# Mutating an antibody Fv against arsenate reductase

The starting design is an antibody Fv that sits across a helix and the following loop of a bacterial arsenate reductase. No experimental measurements are involved: structures and binding effects alike are computational predictions.

Target: MSEFQIYHNPRCSKSRATLALLQEHGVEPEVIPYLEQPLSAAALKRLLKKLAVPASALIRRGEPEFKAAGLHAASSEAELLAAMAAHPKLMERPVVARGERAVIGRPPENVLALLD

Starting design: VH: DVQLQESGPSLVKPSQTLSLTCSVTGDSVTKRAWSWIRKFPGNRLEYMGYVRYRGKTVYNPSLKSRISITRDTSKNQYYLDLNSVTTEDTATYYCANGILEYWGQGTLVTVSA VL: DIVLTQSPATLSVTPGNSVSLSCRASQSILFLLHWYQQKSHESPRLLIKYTNELESGIPSRFSGSGSGTDFTLSINSVETEDFGMYFCQQSLRRPSTFGGGTKLEIK

A model of the two together, with the target as the first chain:
């Protein structure tokens, strides 16, 4: 079982740079292709707990799916979770988790905090 | 930039321990991962293992009982020890960083009686 | 272990022509496939990382493609300095493994 997971989009430069930085440090993370294997709302809630941020900090507001899902600045936590579960493109990437901690790899160097 | 240089004996007798040193400049062995790779006669490459942050090691299972990779942070060096060598361990040995972007020049080690 | 099978074993080419080298994995390695060149008496040199990312300083005539189990290194208009050995390497599964190599030689 890998100690680390990366929620990865290979078309995203930050996601690629973050994976490379992990491997440069000898970390062999489980690569989770979240666009093909979407997280459930429950899994997203657990991930947000590891990140210690609200759903509003994880959701990508600039995607067409945001407006198409009827979301706005006052959308509830539950609405944001459900939208990311239904439309995985709405989830910010990459996310790297280790145990009960996680970071968003923006910038990629954020993942170095997980190596302590 | 990052440079790596192997050093050690070119000839080792069977049953002995093969010991090599990699000297690193331009980066710290205390960070990232640092690897050993070997190339056999006939052009077969084998990833032997690496040492990473906090000194943790990862070894190729085929070598697990014989291999040790260590480091000396004060000298900015890391080491390969391969125990109980046979003639089948004759190869060119390379040190490299963890993503194999920077390689040493390689050192041929012959195992022969 | 993940086996990488490179073909052909030897490829003879006249300088100026283009070639493609194949690397096939025994199971999916996603996109974590890297290409190296090794000339006689030299260390391996990283050319392409993560399937298609050209390493800094490598000429643009080199390119990579593929995914999953099938990968290709392409060299457009081969130059005389391109002759030598080419290896693929996967970094998805421990232990990391290399292909058996393709020798690119002058025709």

Numbering runs sequentially along each chain. The light chain lies along the target's helix from Arg16 to Gln23, while the heavy chain covers Glu24, His25 and the loop through Glu28. Each new design builds on the best so far, the working design.

## The helix face and the Gly26 loop

The first design combines heavy Y50D with light F31G and Y50T. Heavy Tyr50 hydrogen-bonds to the target's Gly26 backbone and Glu28, light Phe31 rests on His8 and Leu19, and light Tyr50 covers Leu19 and Ala20 while hydrogen-bonding to Gln23. This binder is predicted to engage the target far less tightly than the working design. No reliable pose emerges, plausibly because so much aromatic surface disappears.

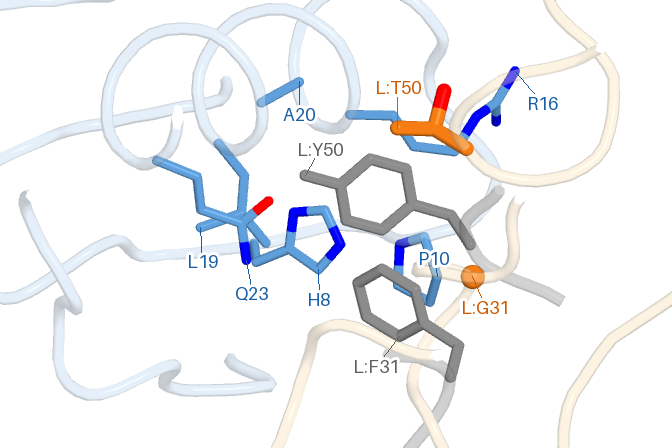
Light Y50T and F31G near target His8, Leu19 and Gln23, with old side chains gray, new ones orange and target residues blue. In every panel, a dashed line is a polar contact in that particular model; only those that persist from model to model count as bonds in the text.

Heavy A33L alters a residue whose backbone bonds to Glu24's, and light F31E replaces the ring on Leu19. As a result, predicted affinity decreases sharply. The Fv docks differently, with heavy Leu33 on Leu112 and light Glu31 on Ser13. Added bulk or charge may disfavor the original site.

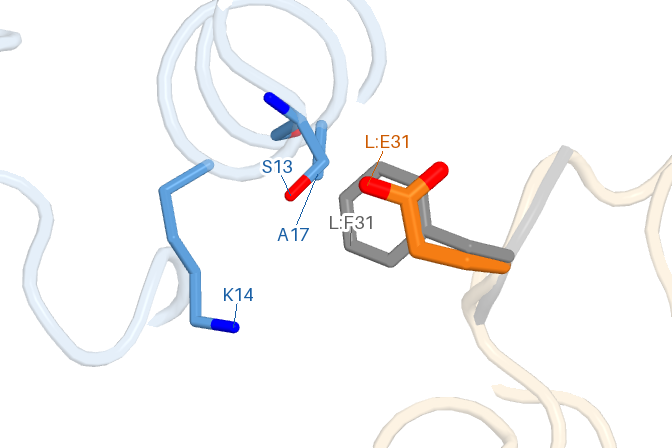
Light F31E near target Ser13, Lys14 and Ala17, with the old binder superimposed on the new pose.

Next come heavy R52Y, light L30S and light R94K, whose original residues contact Gly26, Val31 and Glu28, respectively. Modelled binding worsens greatly, with no dependable pose. Losing the arginine's hydrogen bond to Gly26 or the leucine's hydrophobic contact could contribute.

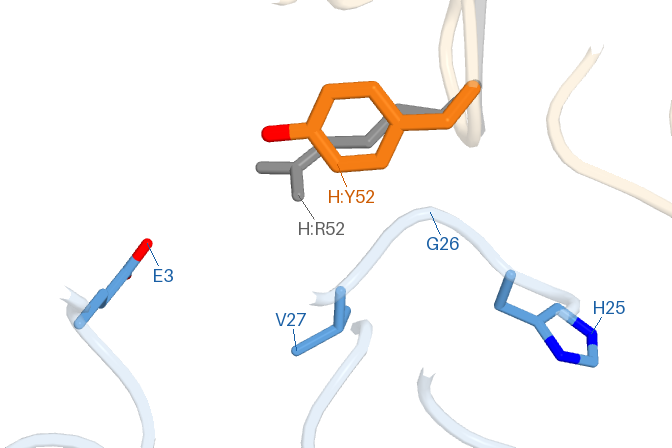
Heavy R52Y beside target His25, Gly26 and Val27.

Heavy Y50E replaces the tyrosine at Gly26 and Glu28, light L30I the leucine on Val31, and light L32M a residue grazing Gln23. The combination is computed to be strongly affinity-reducing. Its placement is uncertain, though a glutamate facing Glu28 could well be repelled.

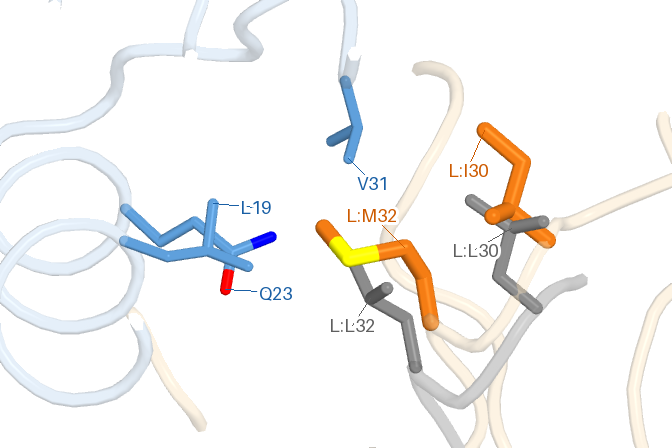
Light L32M and L30I near target Leu19, Gln23 and Val31.

Light F31M and Y50L exchange both rings touching Leu19 for nonaromatic hydrophobes. Predicted binding deteriorates badly, and no convincing complex forms. Leucine cannot supply the hydrogen bond to Gln23, which is one possible cause.

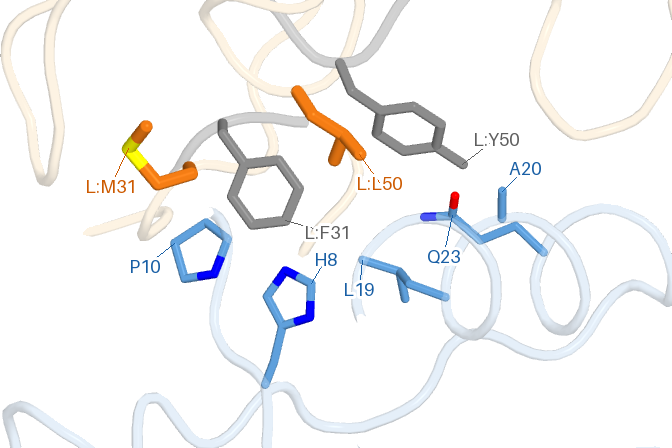
Light Y50L and F31M near target His8, Leu19 and Gln23.

Heavy R52T and Y53V shorten the side chains on Gly26 and Leu115, while light L92F alters a residue with no steady contact. The models suggest this binder may well bind far less avidly. Its pose is unresolved; perhaps the branched replacements fit the heavy loop poorly.

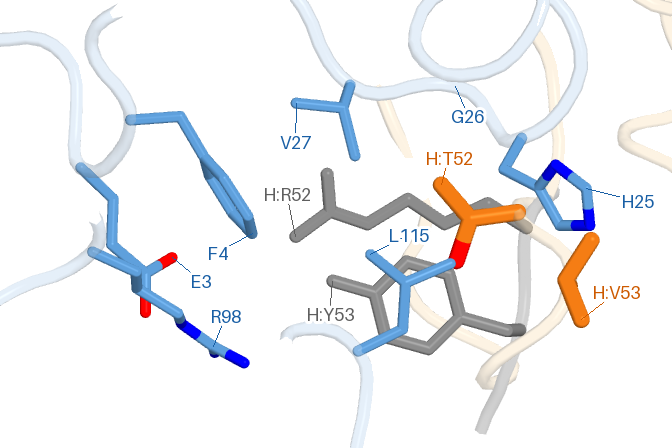
Heavy R52T and Y53V, superimposed on the earlier pose, near target Gly26 and Leu115.

Heavy Y50N and R52Q change both residues bonding to Gly26, and heavy G98N adds a side chain where glycine brushes Gln23. This binder is predicted to engage less tightly than the working design. Gln52 keeps the Gly26 bond, Asn98 bonds to Gln23's backbone, and other heavy residues gain bonds to His25 and Leu115. Asn50, however, has no lasting contact, a loss that may outweigh those gains.

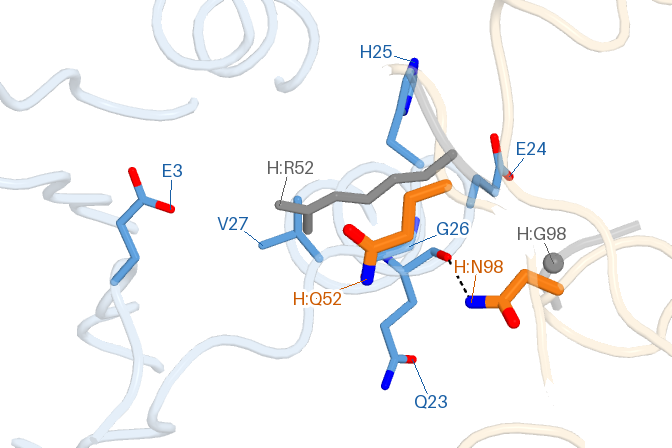
Heavy R52Q and G98N near target Gln23 and Gly26.

Heavy Y53H changes the ring on Leu115, and light Y50F removes the hydroxyl from the tyrosine bonding to Gln23. Computed affinity falls steeply. No trustworthy pose remains, so even mild-looking aromatic swaps may remove something needed.

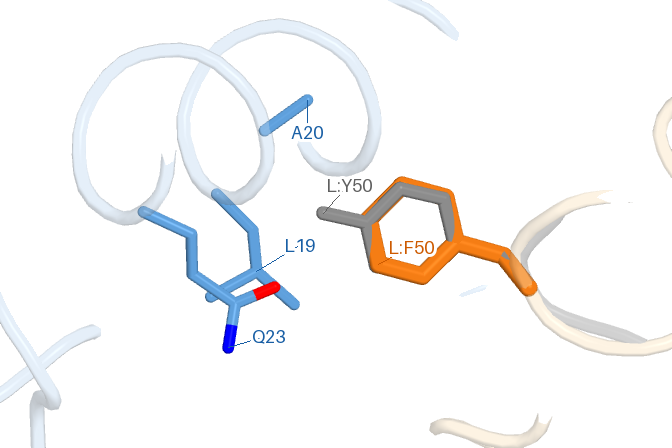
Light Y50F, superimposed on the earlier pose, near target Leu19, Ala20 and Gln23.

Heavy Y50V and R52F replace the Gly26 partners, while light F31Y adds a hydroxyl near His8 and Leu19. Predicted binding gets much worse, without a settled pose. Neither new heavy side chain can donate a hydrogen bond, which probably suits the target's exposed backbone poorly.

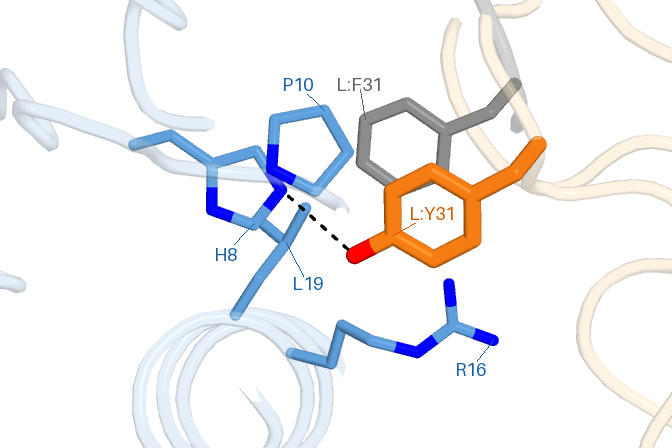
Light F31Y near target His8, Pro10 and Leu19.

Light L30A trims the contact with Val31, and light Y50F again alters Gln23's partner. The pair is modelled as strongly affinity-reducing, with no reliable placement. Both designs containing Y50F implicate the hydroxyl, although neither isolates it.

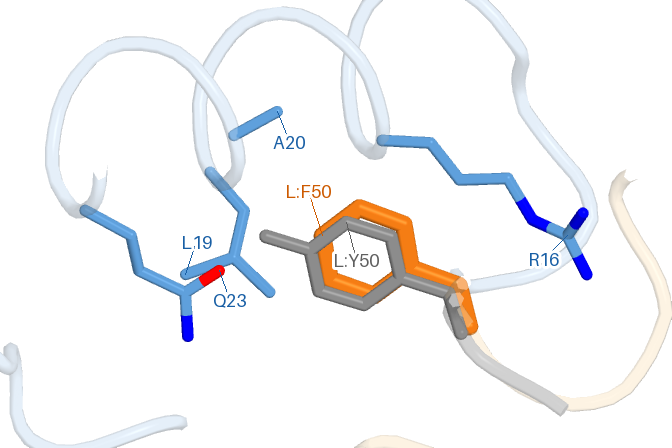
Light Y50F near target Arg16, Leu19, Ala20 and Gln23.

## Around Glu24, His25 and Arg16

Heavy R32K changes a residue that lies on His25 and forms a salt bridge with Glu24, while light F31M replaces the ring on His8 and Leu19. Predicted binding improves, and this becomes the working design. Lys32 keeps the arginine's contacts, Met31 settles against Pro10, and light Leu92 gains contact with Val31. Flexible methionine may let the light chain seat better, though either mutation could be responsible. Its tolerance here casts suspicion on Y50L in the earlier pairing.

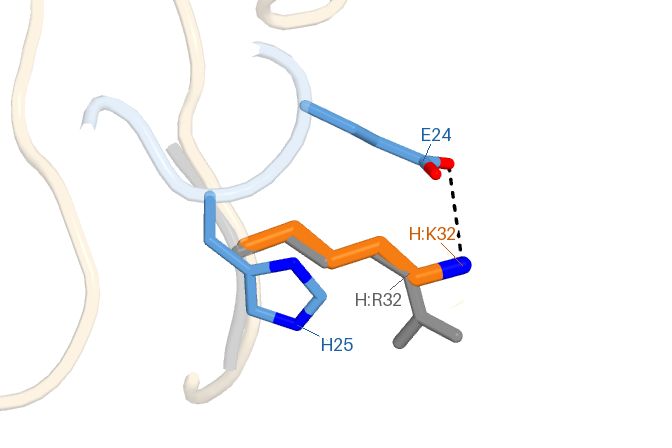
Heavy R32K beside target Glu24 and His25.

Heavy R52N replaces the arginine bonding to Gly26, light N52D a residue without steady contact, and light R94S an arginine now paired with Glu28. The models suggest this binder may well bind more avidly, so all three are carried forward. Heavy Asn52 still touches Gly26, light Ser94 only skims Glu28, and light Asp52 forms a salt bridge with Arg16. Heavy Lys31 and Tyr53 gain backbone bonds to His25, and Tyr53 reaches Val27. The new charge pair and a closer-fitting heavy loop are plausible reasons.

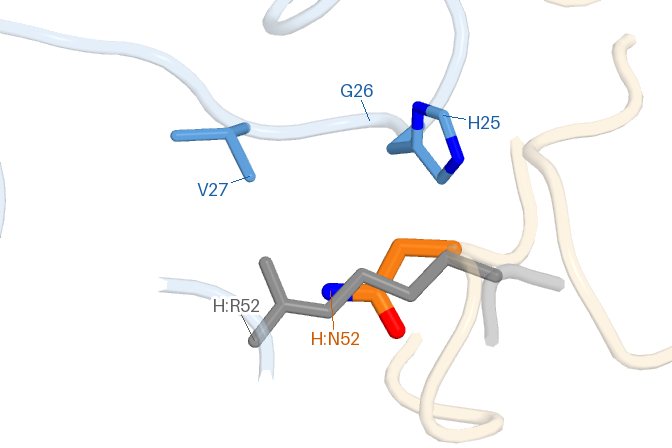
Heavy R52N beside target His25, Gly26 and Val27.

Heavy Y50E again replaces the tyrosine at Gly26 and Glu28, joined by light L30R and L32G at the leucines on Val31 and Leu19. This binder is predicted to engage far less tightly than the working design. No credible pose results; lost hydrophobic packing and repulsion from Glu28 could both matter.

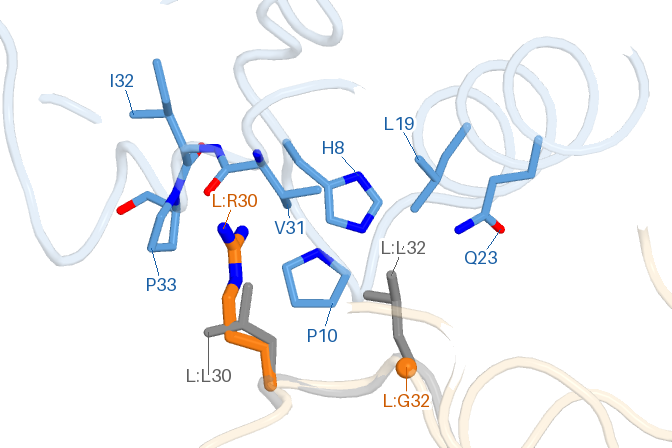
Light L30R and L32G, superimposed on the earlier pose, near target Leu19 and Val31.

Heavy K32R and light S94R restore arginines in place of the lysine paired with Glu24 and the serine skimming Glu28. As a result, computed affinity decreases. Arg94 regains its Glu28 salt bridge, while Arg32 hydrogen-bonds to His25 but lacks the bridge to Glu24. The Glu24 pairing may be the more valuable.

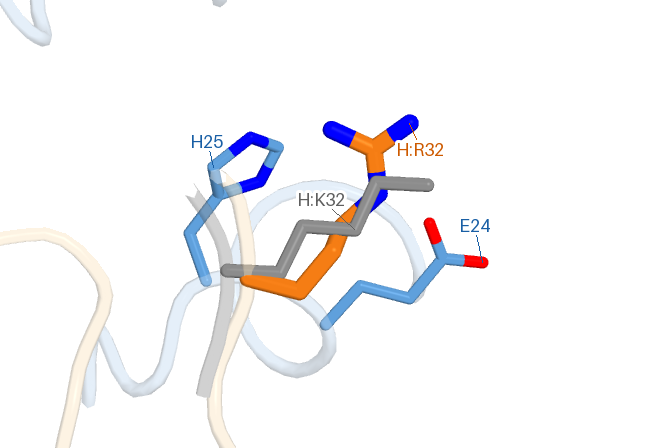
Heavy K32R beside target Glu24 and His25.

## The His25 backbone and its neighbors

Heavy K31E alters a residue whose backbone bonds to His25, heavy Y53H the tyrosine spanning His25, Val27 and Leu115, and light Y50S the tyrosine on the helix. Modelled binding worsens. The backbone bonds to His25 persist, but His53 loses Val27 and Leu115, and Ser50 touches only Arg16. Light Met31 gains Arg11, while light Ser91 loses a bond to Gln23. The smaller side chains probably cover too little surface.

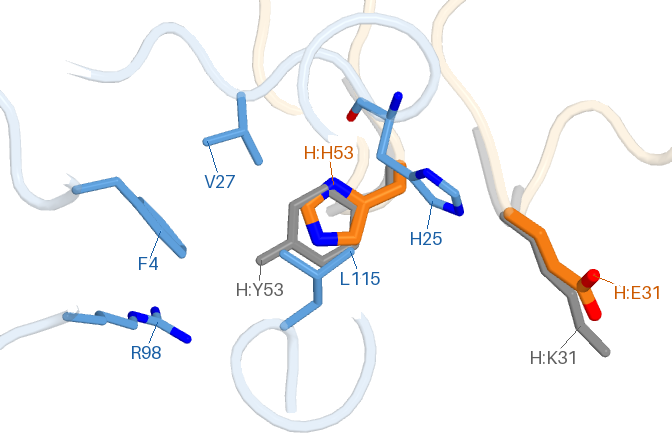
Heavy Y53H and K31E near target His25, Val27 and Leu115.

Heavy K31L and K32H replace the lysines bonded to His25 and Glu24. The pair is predicted to be affinity-reducing. Leu31 keeps the backbone bond, but His32 packs without a salt bridge, and heavy Tyr53 loses Val27. Mostly neutral histidine is probably a poorer partner for Glu24.

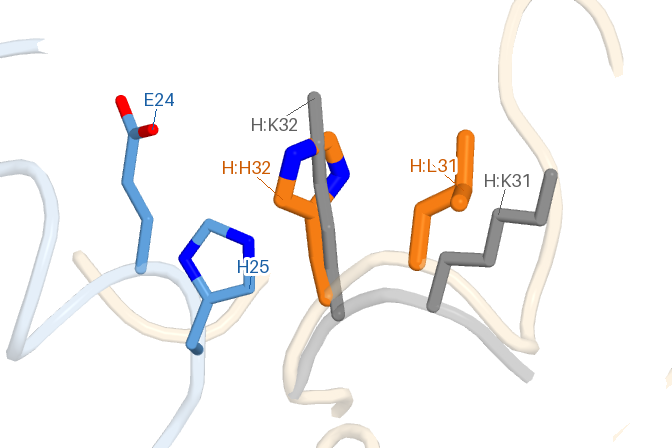
Heavy K32H and K31L beside target Glu24 and His25.

Heavy A33V, Y50G and N52Q change the alanine against Glu24 and His25, the tyrosine on Gly26 and Glu28, and the asparagine on Gly26. Predicted binding deteriorates severely, leaving no dependable pose. Glycine removes the ring's contacts, and valine may crowd a close backbone approach.

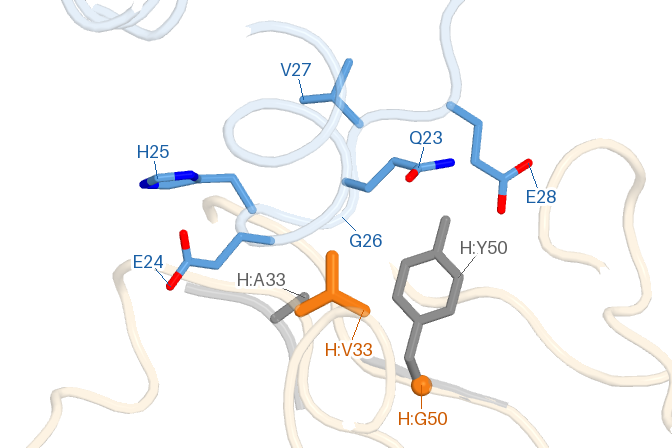
Heavy A33V and Y50G, superimposed on the earlier pose, near target Glu24, Gly26 and Glu28.

## The interface as a whole

The best design carries heavy R32K and R52N with light F31M, N52D and R94S. Its modelled interface is confident, and it is predicted to bind far better than the start.

Best design: VH: DVQLQESGPSLVKPSQTLSLTCSVTGDSVTKKAWSWIRKFPGNRLEYMGYVNYRGKTVYNPSLKSRISITRDTSKNQYYLDLNSVTTEDTATYYCANGILEYWGQGTLVTVSA VL: DIVLTQSPATLSVTPGNSVSLSCRASQSILMLLHWYQQKSHESPRLLIKYTDELESGIPSRFSGSGSGTDFTLSINSVETEDFGMYFCQQSLRSPSTFGGGTKLEIK

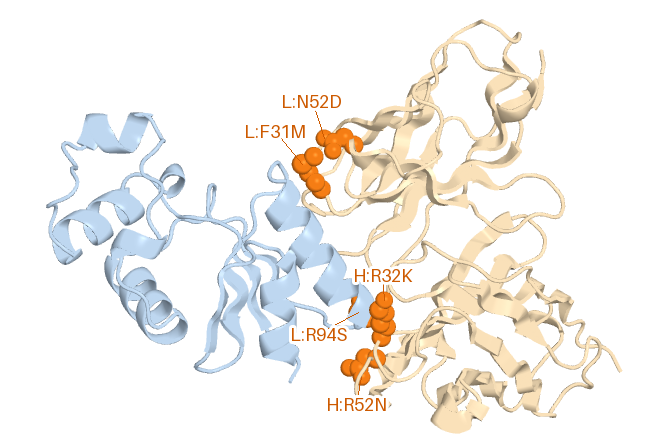
The final complex, with the target pale blue, the binder pale orange and side chains differing from the start as orange spheres.

Because the mutations come in groups, individual preferences are inferences. The predictions favor tyrosines that both pack and hydrogen-bond: heavy Tyr50 at Gly26 and Glu28, heavy Tyr53 across His25 to Leu115, and light Tyr50 on the helix at Gln23. They also favor lysine at heavy 32 for Glu24, acids at light 52 and 53 for Arg16, and a compact asparagine at heavy 52. Hydrophobic light Leu30, Met31 and Leu32 suit Val31, Pro10 and Leu19, while a salt bridge to Glu28 appears dispensable.

The predictions argue against replacing those tyrosines or light Leu30, placing an acid opposite Glu28, or enlarging heavy Ala33 where its backbone meets Glu24.